Biochemist: A phenylalanine sits on a helix amid many charged residues in our target, the protein component of bacterial ribonuclease P. What suits such a site?

The target sequence: MRKPREFHRVYAEGKRFEGRLMTVFIMPSATGFQRLGITASKKAIGNAVQRNRAKRLLRETFRLSKAKLNELETKFDWVLNARRNLLRVKLEQPLKEFRQIVERVKIFELKIKQGEENVKAEAK

The starting nanobody: QVQLVESGGGLVQVGGSLRLSCVVSGSTLRGLSTGWYRQAPGKRREMVADITFGITINYAGSVKGRFTISRDNAKKTSYLQMNNVKPEDTGVYYCRLRAGIDYWGQGTQVTVSS

This is the structural model for those sequences.
């Protein structure tokens, strides 16, 4: 996910999950695969070296979570927004946090399945 | 590739009812947002009804209580039940699917006559 329009849509209309090290936004996608966007603002993170490190940590976190992501029935567009505390940690912590966020996404996915009856058309 | 095809439009008398259908091909519906929009001549396209993330229903104030959005995920079909129609409901009705990008149908004409 690299186009500004796609990124803005997930950020503006997606479901938000907050963590200490990152904020995660998701939006269901019809593309057939999980897609990643990463943000690390100058205001929140700092200079280019710091931003590049933050982005690398989040990219690696997502990559190493592939098996966990494959447990999802729904394909999502993901935006991972780096928070300042990410600069103070090594990979183990963002990896653990992201996997906990994926569990919360699984709960949201279950709510989607359970809620389908409420929007279901009556048989005619 | 994802395609949306609307049907069910036509002429309907004031106070009458009409049911619009939108068949989606090339995607499943689970978790995706489906909606209905309309455009009257000389006006902007406006939201009529929406199911966000496949579970949260929203209506425009002008249709609340008269129109019902629903869908059948197994049939990949979204519905708009239009009851107690008014002349101001006249316009082209478009089906929308939101899934990373927007997909739109070709539109179906609804004309409310007195």
């Amino acid at each position: 996910m690299r186009k500004p329009r796609e990124f803005h849509r997930v950020y503006a209309e997606g479901k938000r999950f907050e963590g200490r090290l990152m904020t995660v936004f998701i939006m269901p996608s019809a593309t057939g695969f999980q897609r990643l966007g990463i943000t690390a603002s100058k205001k929140a993170i700092g200079n280019a070296v710091q931003r590049n490190r933050a982005k690398r940590l989040l990219r690696e976190t997502f990559r190493l979570s592939k098996a966990k992501l494959n447990e999802l029935e729904t394909k999502f567009d993901w935006v991972l927004n780096a928070r300042r505390n990410l600069l103070r940690v090594k990979l183990e912590q963002p990896l653990k946090e992201f996997r906990q966020i994926v569990e919360r996404v699984k709960i949201f996915e279950l709510k989607i399945k359970q809620g389908e009856e409420n929007v279901k058309a009556e048989a005619k | 590739q994802v395609q949306l095809v609307e049907s069910g439009g036509g002429l309907v008398q004031v106070g009458g009812s009409l049911r619009l259908s939108c068949v989606v091909s090339g995607s499943t519906l689970r978790g995706l947002s489906t909606g209905w929009y309309r455009q009257a001549p000389g006006k902007r396209r406006e939201m009529v009804a929406d199911i966000t993330f496949g579970i949260t229903i929203n209506y425009a104030g002008s249709v609340k209580g008269r129109f019902t959005i629903s869908r059948d995920n197994a049939k990949k079909t979204s519905y708009l039940q239009m009851n107690n129609v008014k002349p101001e409901d006249t316009g082209v009705y478009y089906c929308r699917l939101r899934a990373g990008i927007d997909y739109w149908g070709q539109g179906t004409q609804v004309t409310v006559s007195s």

Structural biologist: All structures and binding outcomes here are computed, not measured. Numbering runs sequentially along each chain, with no antibody scheme. Each step mutates the parent sequence, the best binder so far, and is compared with it.

Biochemist: What about G31F in CDR1, with G100F and I101Y in CDR3?

Structural biologist: That is predicted to bind much worse. Both glycines lie against target P28, and binder I101 touches target E6. Three aromatic rings may not fit, but no reliable complex emerges to show it.

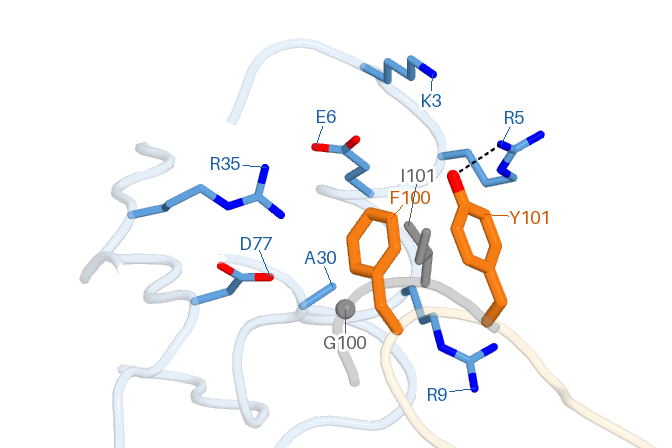
G100F and I101Y near target E6, R9, R35 and D77, with old side chains gray, new ones orange and target residues blue. The close-ups each come from a single predicted structure, whose polar contacts are dashed; the description keeps to bonds found in a majority of the models.

Biochemist: And R30N and L32H in CDR1, plus F53E in CDR2?

Structural biologist: The predicted effect is strongly negative. In the parent sequence, R30 forms salt bridges with target E73 and E116, L32 touches target P28 and S29, and F53 meets target G14, P28 and F108. The mutant's placement is uncertain, though a charge on that nonpolar patch is plausibly costly.

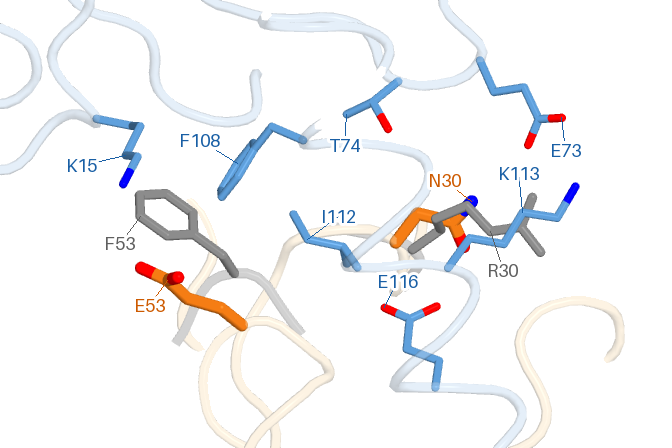
F53E and R30N, with target E73, F108 and E116.

Biochemist: What do R98H and A99I do in CDR3?

Structural biologist: They are predicted to weaken binding greatly. Binder R98 pairs with target E13, a salt bridge that shorter, mostly neutral histidine would probably lose, while isoleucine adds bulk beside target S29 and A30. No dependable structure confirms either explanation.

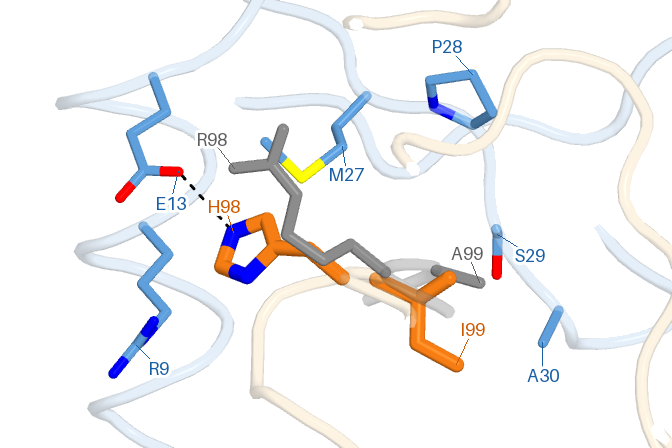
R98H and A99I, with target E13, S29 and A30.

Biochemist: How about R30F in CDR1 with I51V in CDR2?

Structural biologist: This is predicted to bind better and becomes the parent sequence. Binder position 30 gives up its salt bridges, but also sheds a positive charge beside target K113, and the ring rests on target I112, K113 and E116. Binder V51 still touches target V119. The backbones of binder G31 and G54 gain hydrogen bonds to target E116, and binder S27 gains one to target A30. A ring seems to suit this helix, though neither mutation is tested alone.

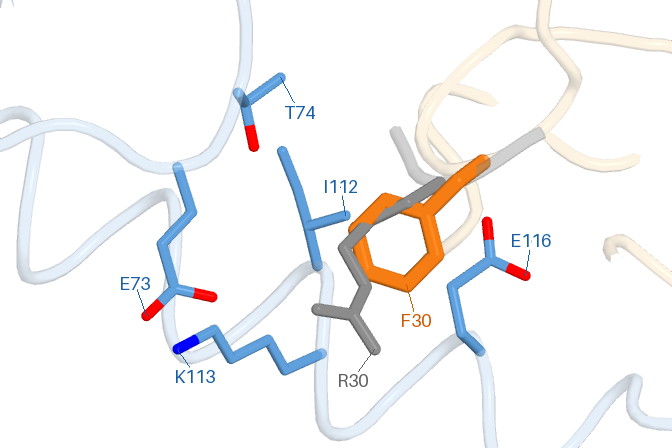
R30F, with target E73, I112, K113 and E116.

Biochemist: Then S27T, F30Y and L32I, all in CDR1?

Structural biologist: The predicted effect is positive, so all three carry forward. Binder T27 preserves the hydrogen bond to the backbone of target A30, and Y30 stays on target I112 and E116 while leaving K113. Binder position 32 shifts from target P28 and S29 onto A30. These modest rearrangements don't clearly explain the gain.

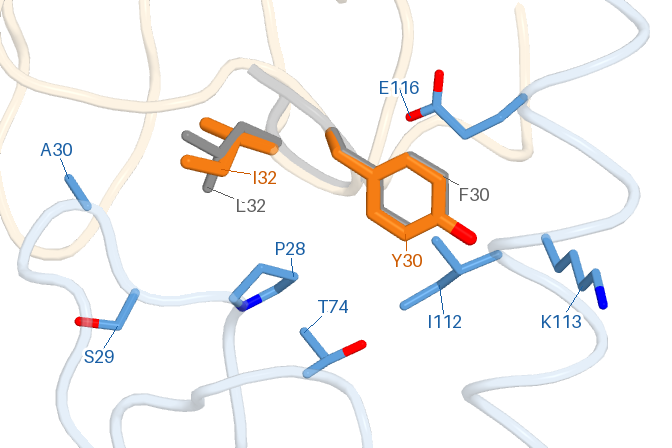
F30Y and L32I, with target P28, A30, I112 and E116.

Biochemist: What does G100S do alone in CDR3?

Structural biologist: It is predicted to strengthen binding and joins the parent sequence. Glycine only grazes the target, whereas serine hydrogen-bonds to target E6, R35 and D77. A small hydroxyl can both donate and accept hydrogen bonds, which probably suits this cluster of mixed charges.

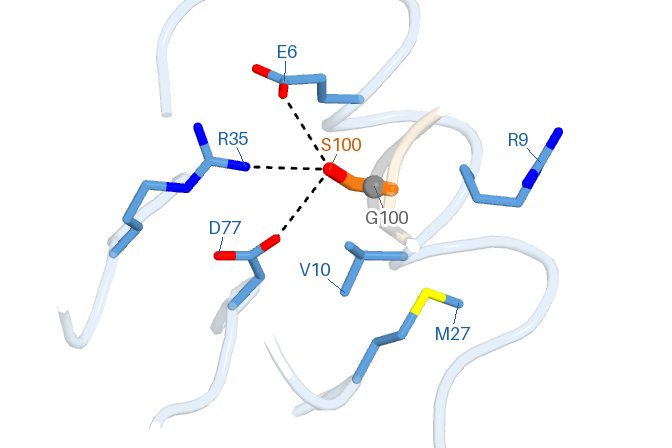
G100S, with target E6, R35 and D77.

Biochemist: And G54V with I55L in CDR2?

Structural biologist: The pair is predicted to bind far worse. Binder V54 touches target F108 but loses glycine's backbone hydrogen bond with target E116. Binder position 55 slides from target F108, K111 and I112 to I112, G115 and E116. The loop may need a shape that glycine adopts more easily.

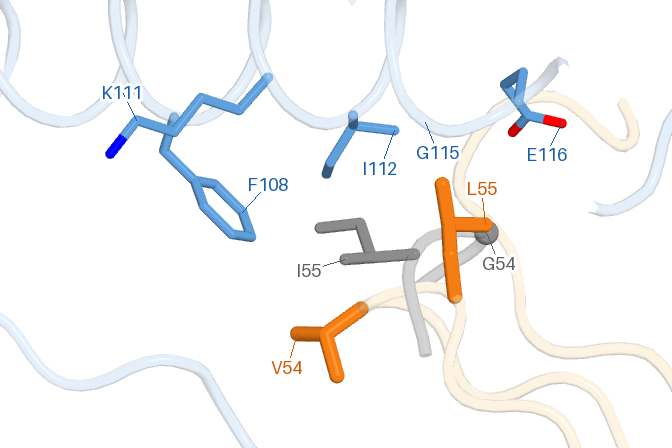
G54V and I55L, with target F108, I112 and E116.

Biochemist: What about I55M in CDR2 with Y103V in CDR3?

Structural biologist: The predicted effect is negative. Methionine also leaves target F108 and K111, reaching along the helix to V119, and binder G54 loses its hydrogen bond. Binder Y103 has little contact to lose, so I suspect position 55, though this step doesn't separate them.

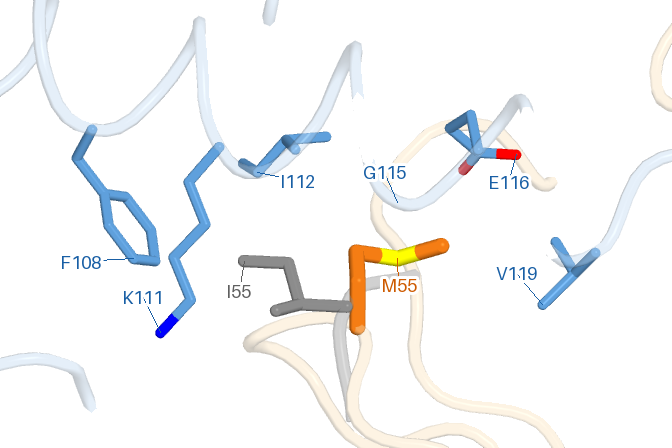
I55M, with target F108, K111, I112 and V119.

Biochemist: How does S100D fare in CDR3?

Structural biologist: It is predicted to weaken binding. Aspartate trades serine's hydrogen bonds for a salt bridge with target R35, but sits near the negative target D77. Binder I101 also loses target E6. Repulsion and lost contacts apparently outweigh the new pairing.

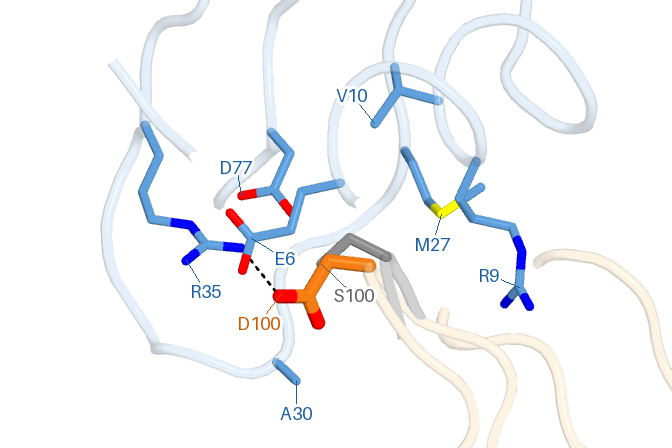
S100D, with target E6, R35 and D77.

Biochemist: And G31T in CDR1, with F53Q and I55V in CDR2?

Structural biologist: Predicted binding is much worse. Binder T31 loses the backbone hydrogen bond to target E116, Q53 only skims the surface where phenylalanine sat snugly, and V55 makes no lasting contact. Binder T27 and I32 also release target A30. Lost nonpolar packing probably contributes.

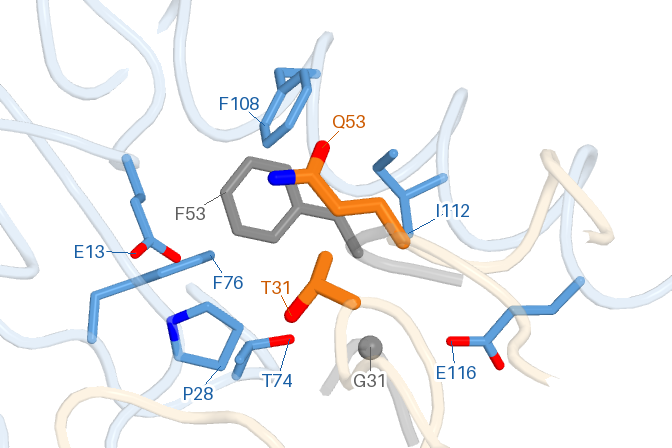
F53Q and G31T, with target P28, F108, I112 and E116.

Biochemist: What happens with A99Q in CDR3?

Structural biologist: It has a large negative predicted effect. Alanine's backbone hydrogen-bonds to target R9; glutamine instead bonds to the backbone of target P28 and leans on A30. Binder T27 loses its hydrogen bond to that same A30, I32 loses its contact there, and S100 loses its bond to target E6. The longer side chain seems to displace its neighbours.

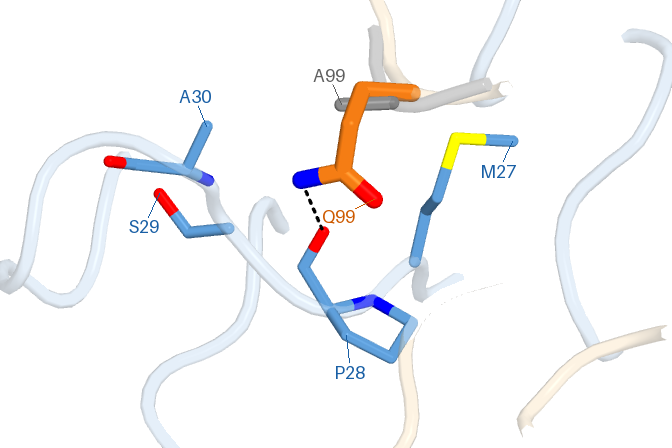
A99Q, with target P28, S29 and A30.

Biochemist: What of G31L, F53P and A99G, one in each CDR?

Structural biologist: Together they are predicted to weaken binding sharply. With no trustworthy arrangement to inspect, I can only infer why: leucine adds bulk where the backbone meets target E116, proline removes the aromatic ring from target F108, and glycine may loosen the loop by target R9.

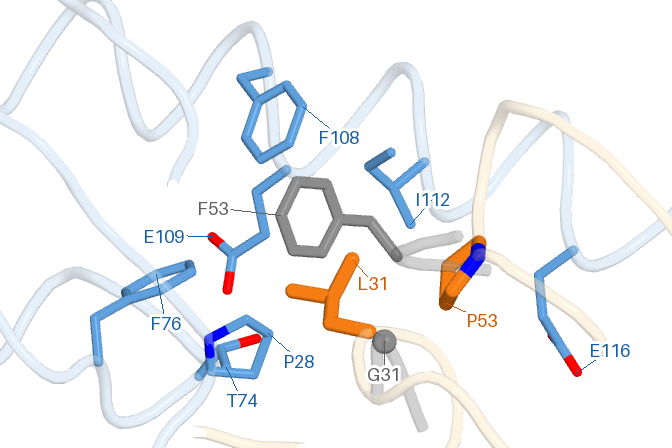
G31L and F53P, with target P28, F108 and E116.

Biochemist: And L29I in CDR1 with Y103L in CDR3?

Structural biologist: Predicted binding is essentially unchanged, so the parent sequence stays. Both positions are peripheral: binder 29 brushes target E116 either way, and 103 loses only a faint touch on target A30. Elsewhere, binder R98 loses its salt bridge and S100 its bond to target E6, while D102 gains packing against target R9, with no evident net cost.

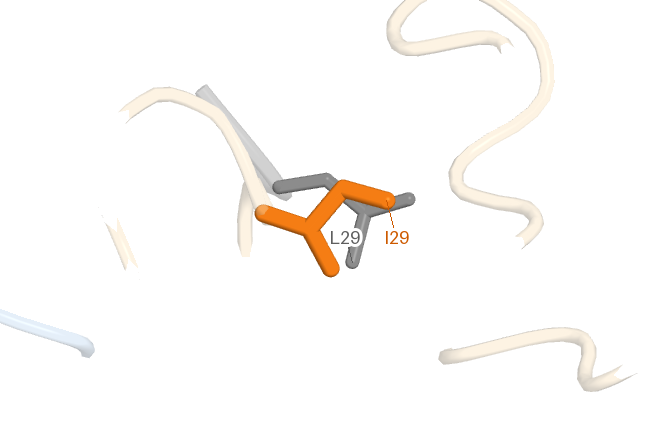
L29I, with no target residue close enough to draw.

Biochemist: What does A99I do by itself?

Structural biologist: It is predicted to bind worse. The backbone bond to target R9 survives, but isoleucine presses on target A30, and binder T27, I32 and S100 lose the same contacts as with glutamine. That again suggests crowding.

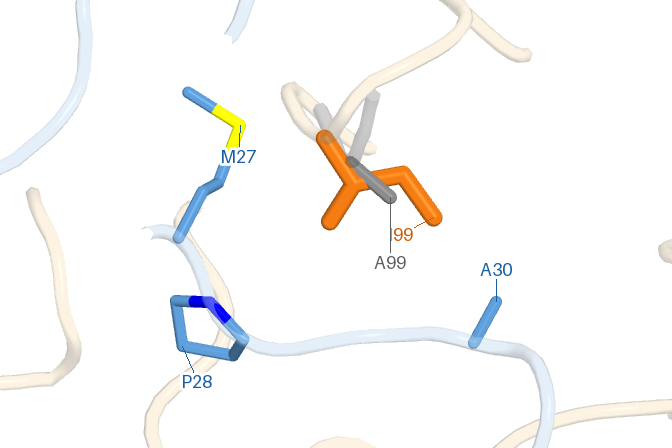
A99I, with target M27, P28 and A30.

Biochemist: How about G26N in CDR1, with I55L and I57V in CDR2?

Structural biologist: Their predicted effect is negative. Binder position 26 stays marginal, L55 again leaves target F108 and K111, and the shorter V57 scarcely reaches target V119. Binder G54 loses its hydrogen bond too. The CDR2 mutations look the likelier cause.

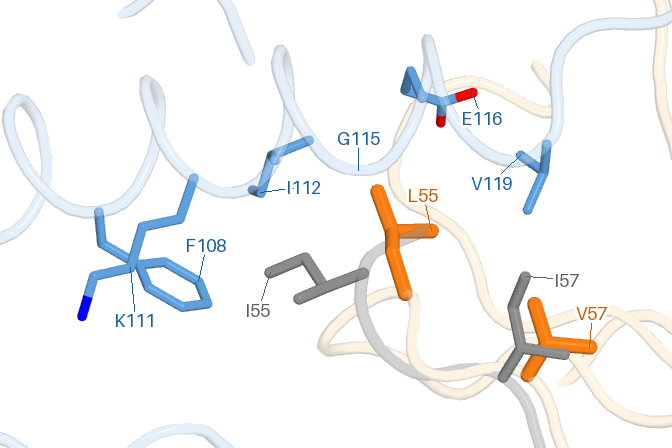
I55L and I57V, with target F108, I112 and V119.

Biochemist: And Y30F in CDR1 with A99L in CDR3?

Structural biologist: They are predicted to weaken binding. Binder F30 keeps tyrosine's contacts and adds target K113. Binder L99 retains the bond to target R9 and touches P28, but binder T27, I32 and S100 suffer the same losses as with Q99 or I99, which points toward bulk at 99.

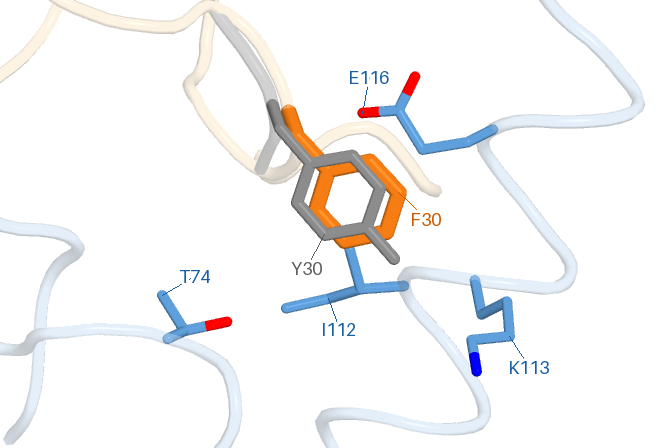
Y30F, with target I112, K113 and E116.

Biochemist: Which design is best overall?

Structural biologist: The one carrying S27T, R30Y, L32I, I51V and G100S. It is predicted to bind far better than the start, with a confidently modelled interface.

Its sequence: QVQLVESGGGLVQVGGSLRLSCVVSGTTLYGISTGWYRQAPGKRREMVADVTFGITINYAGSVKGRFTISRDNAKKTSYLQMNNVKPEDTGVYYCRLRASIDYWGQGTQVTVSS

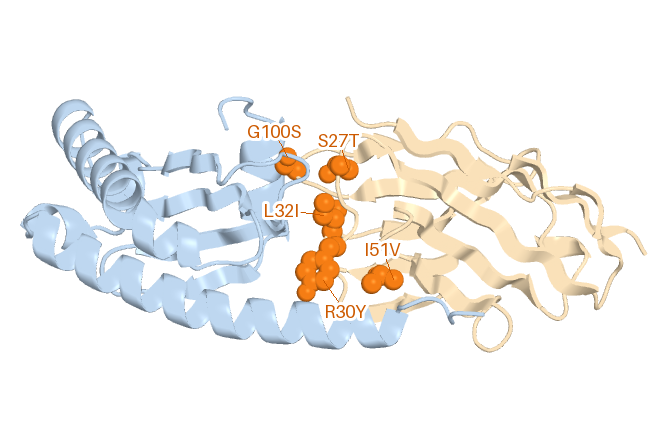
The whole final complex, with the target pale blue, the binder pale orange and side chains that differ from the start as orange spheres.

Biochemist: So what does this target want from a binder?

Structural biologist: The predictions favor nonpolar packing along the target helix from F108 to V119: aromatic rings at binder 30 and 53, isoleucines at 55 and 57, and valine tolerated at 51. They favor keeping binder G31 and G54, whose backbones bond to target E116. Much of this rests on combined mutations. The untested framework contributes too, with binder R71 and N73 engaging target E116, and S70 and Y79 touching target A121.

In CDR3, single mutations give clearer predictions: a small, neutral hydroxyl at binder 100 for target E6, R35 and D77, and alanine at 99, apparently leaving target A30 to binder T27 and I32. Nearby, binder R98 and D102 pair with target E13 and R9. The predictions disfavor bulk at binder 99, negative charge at 100, and combinations that replace F53, I55 or those two glycines.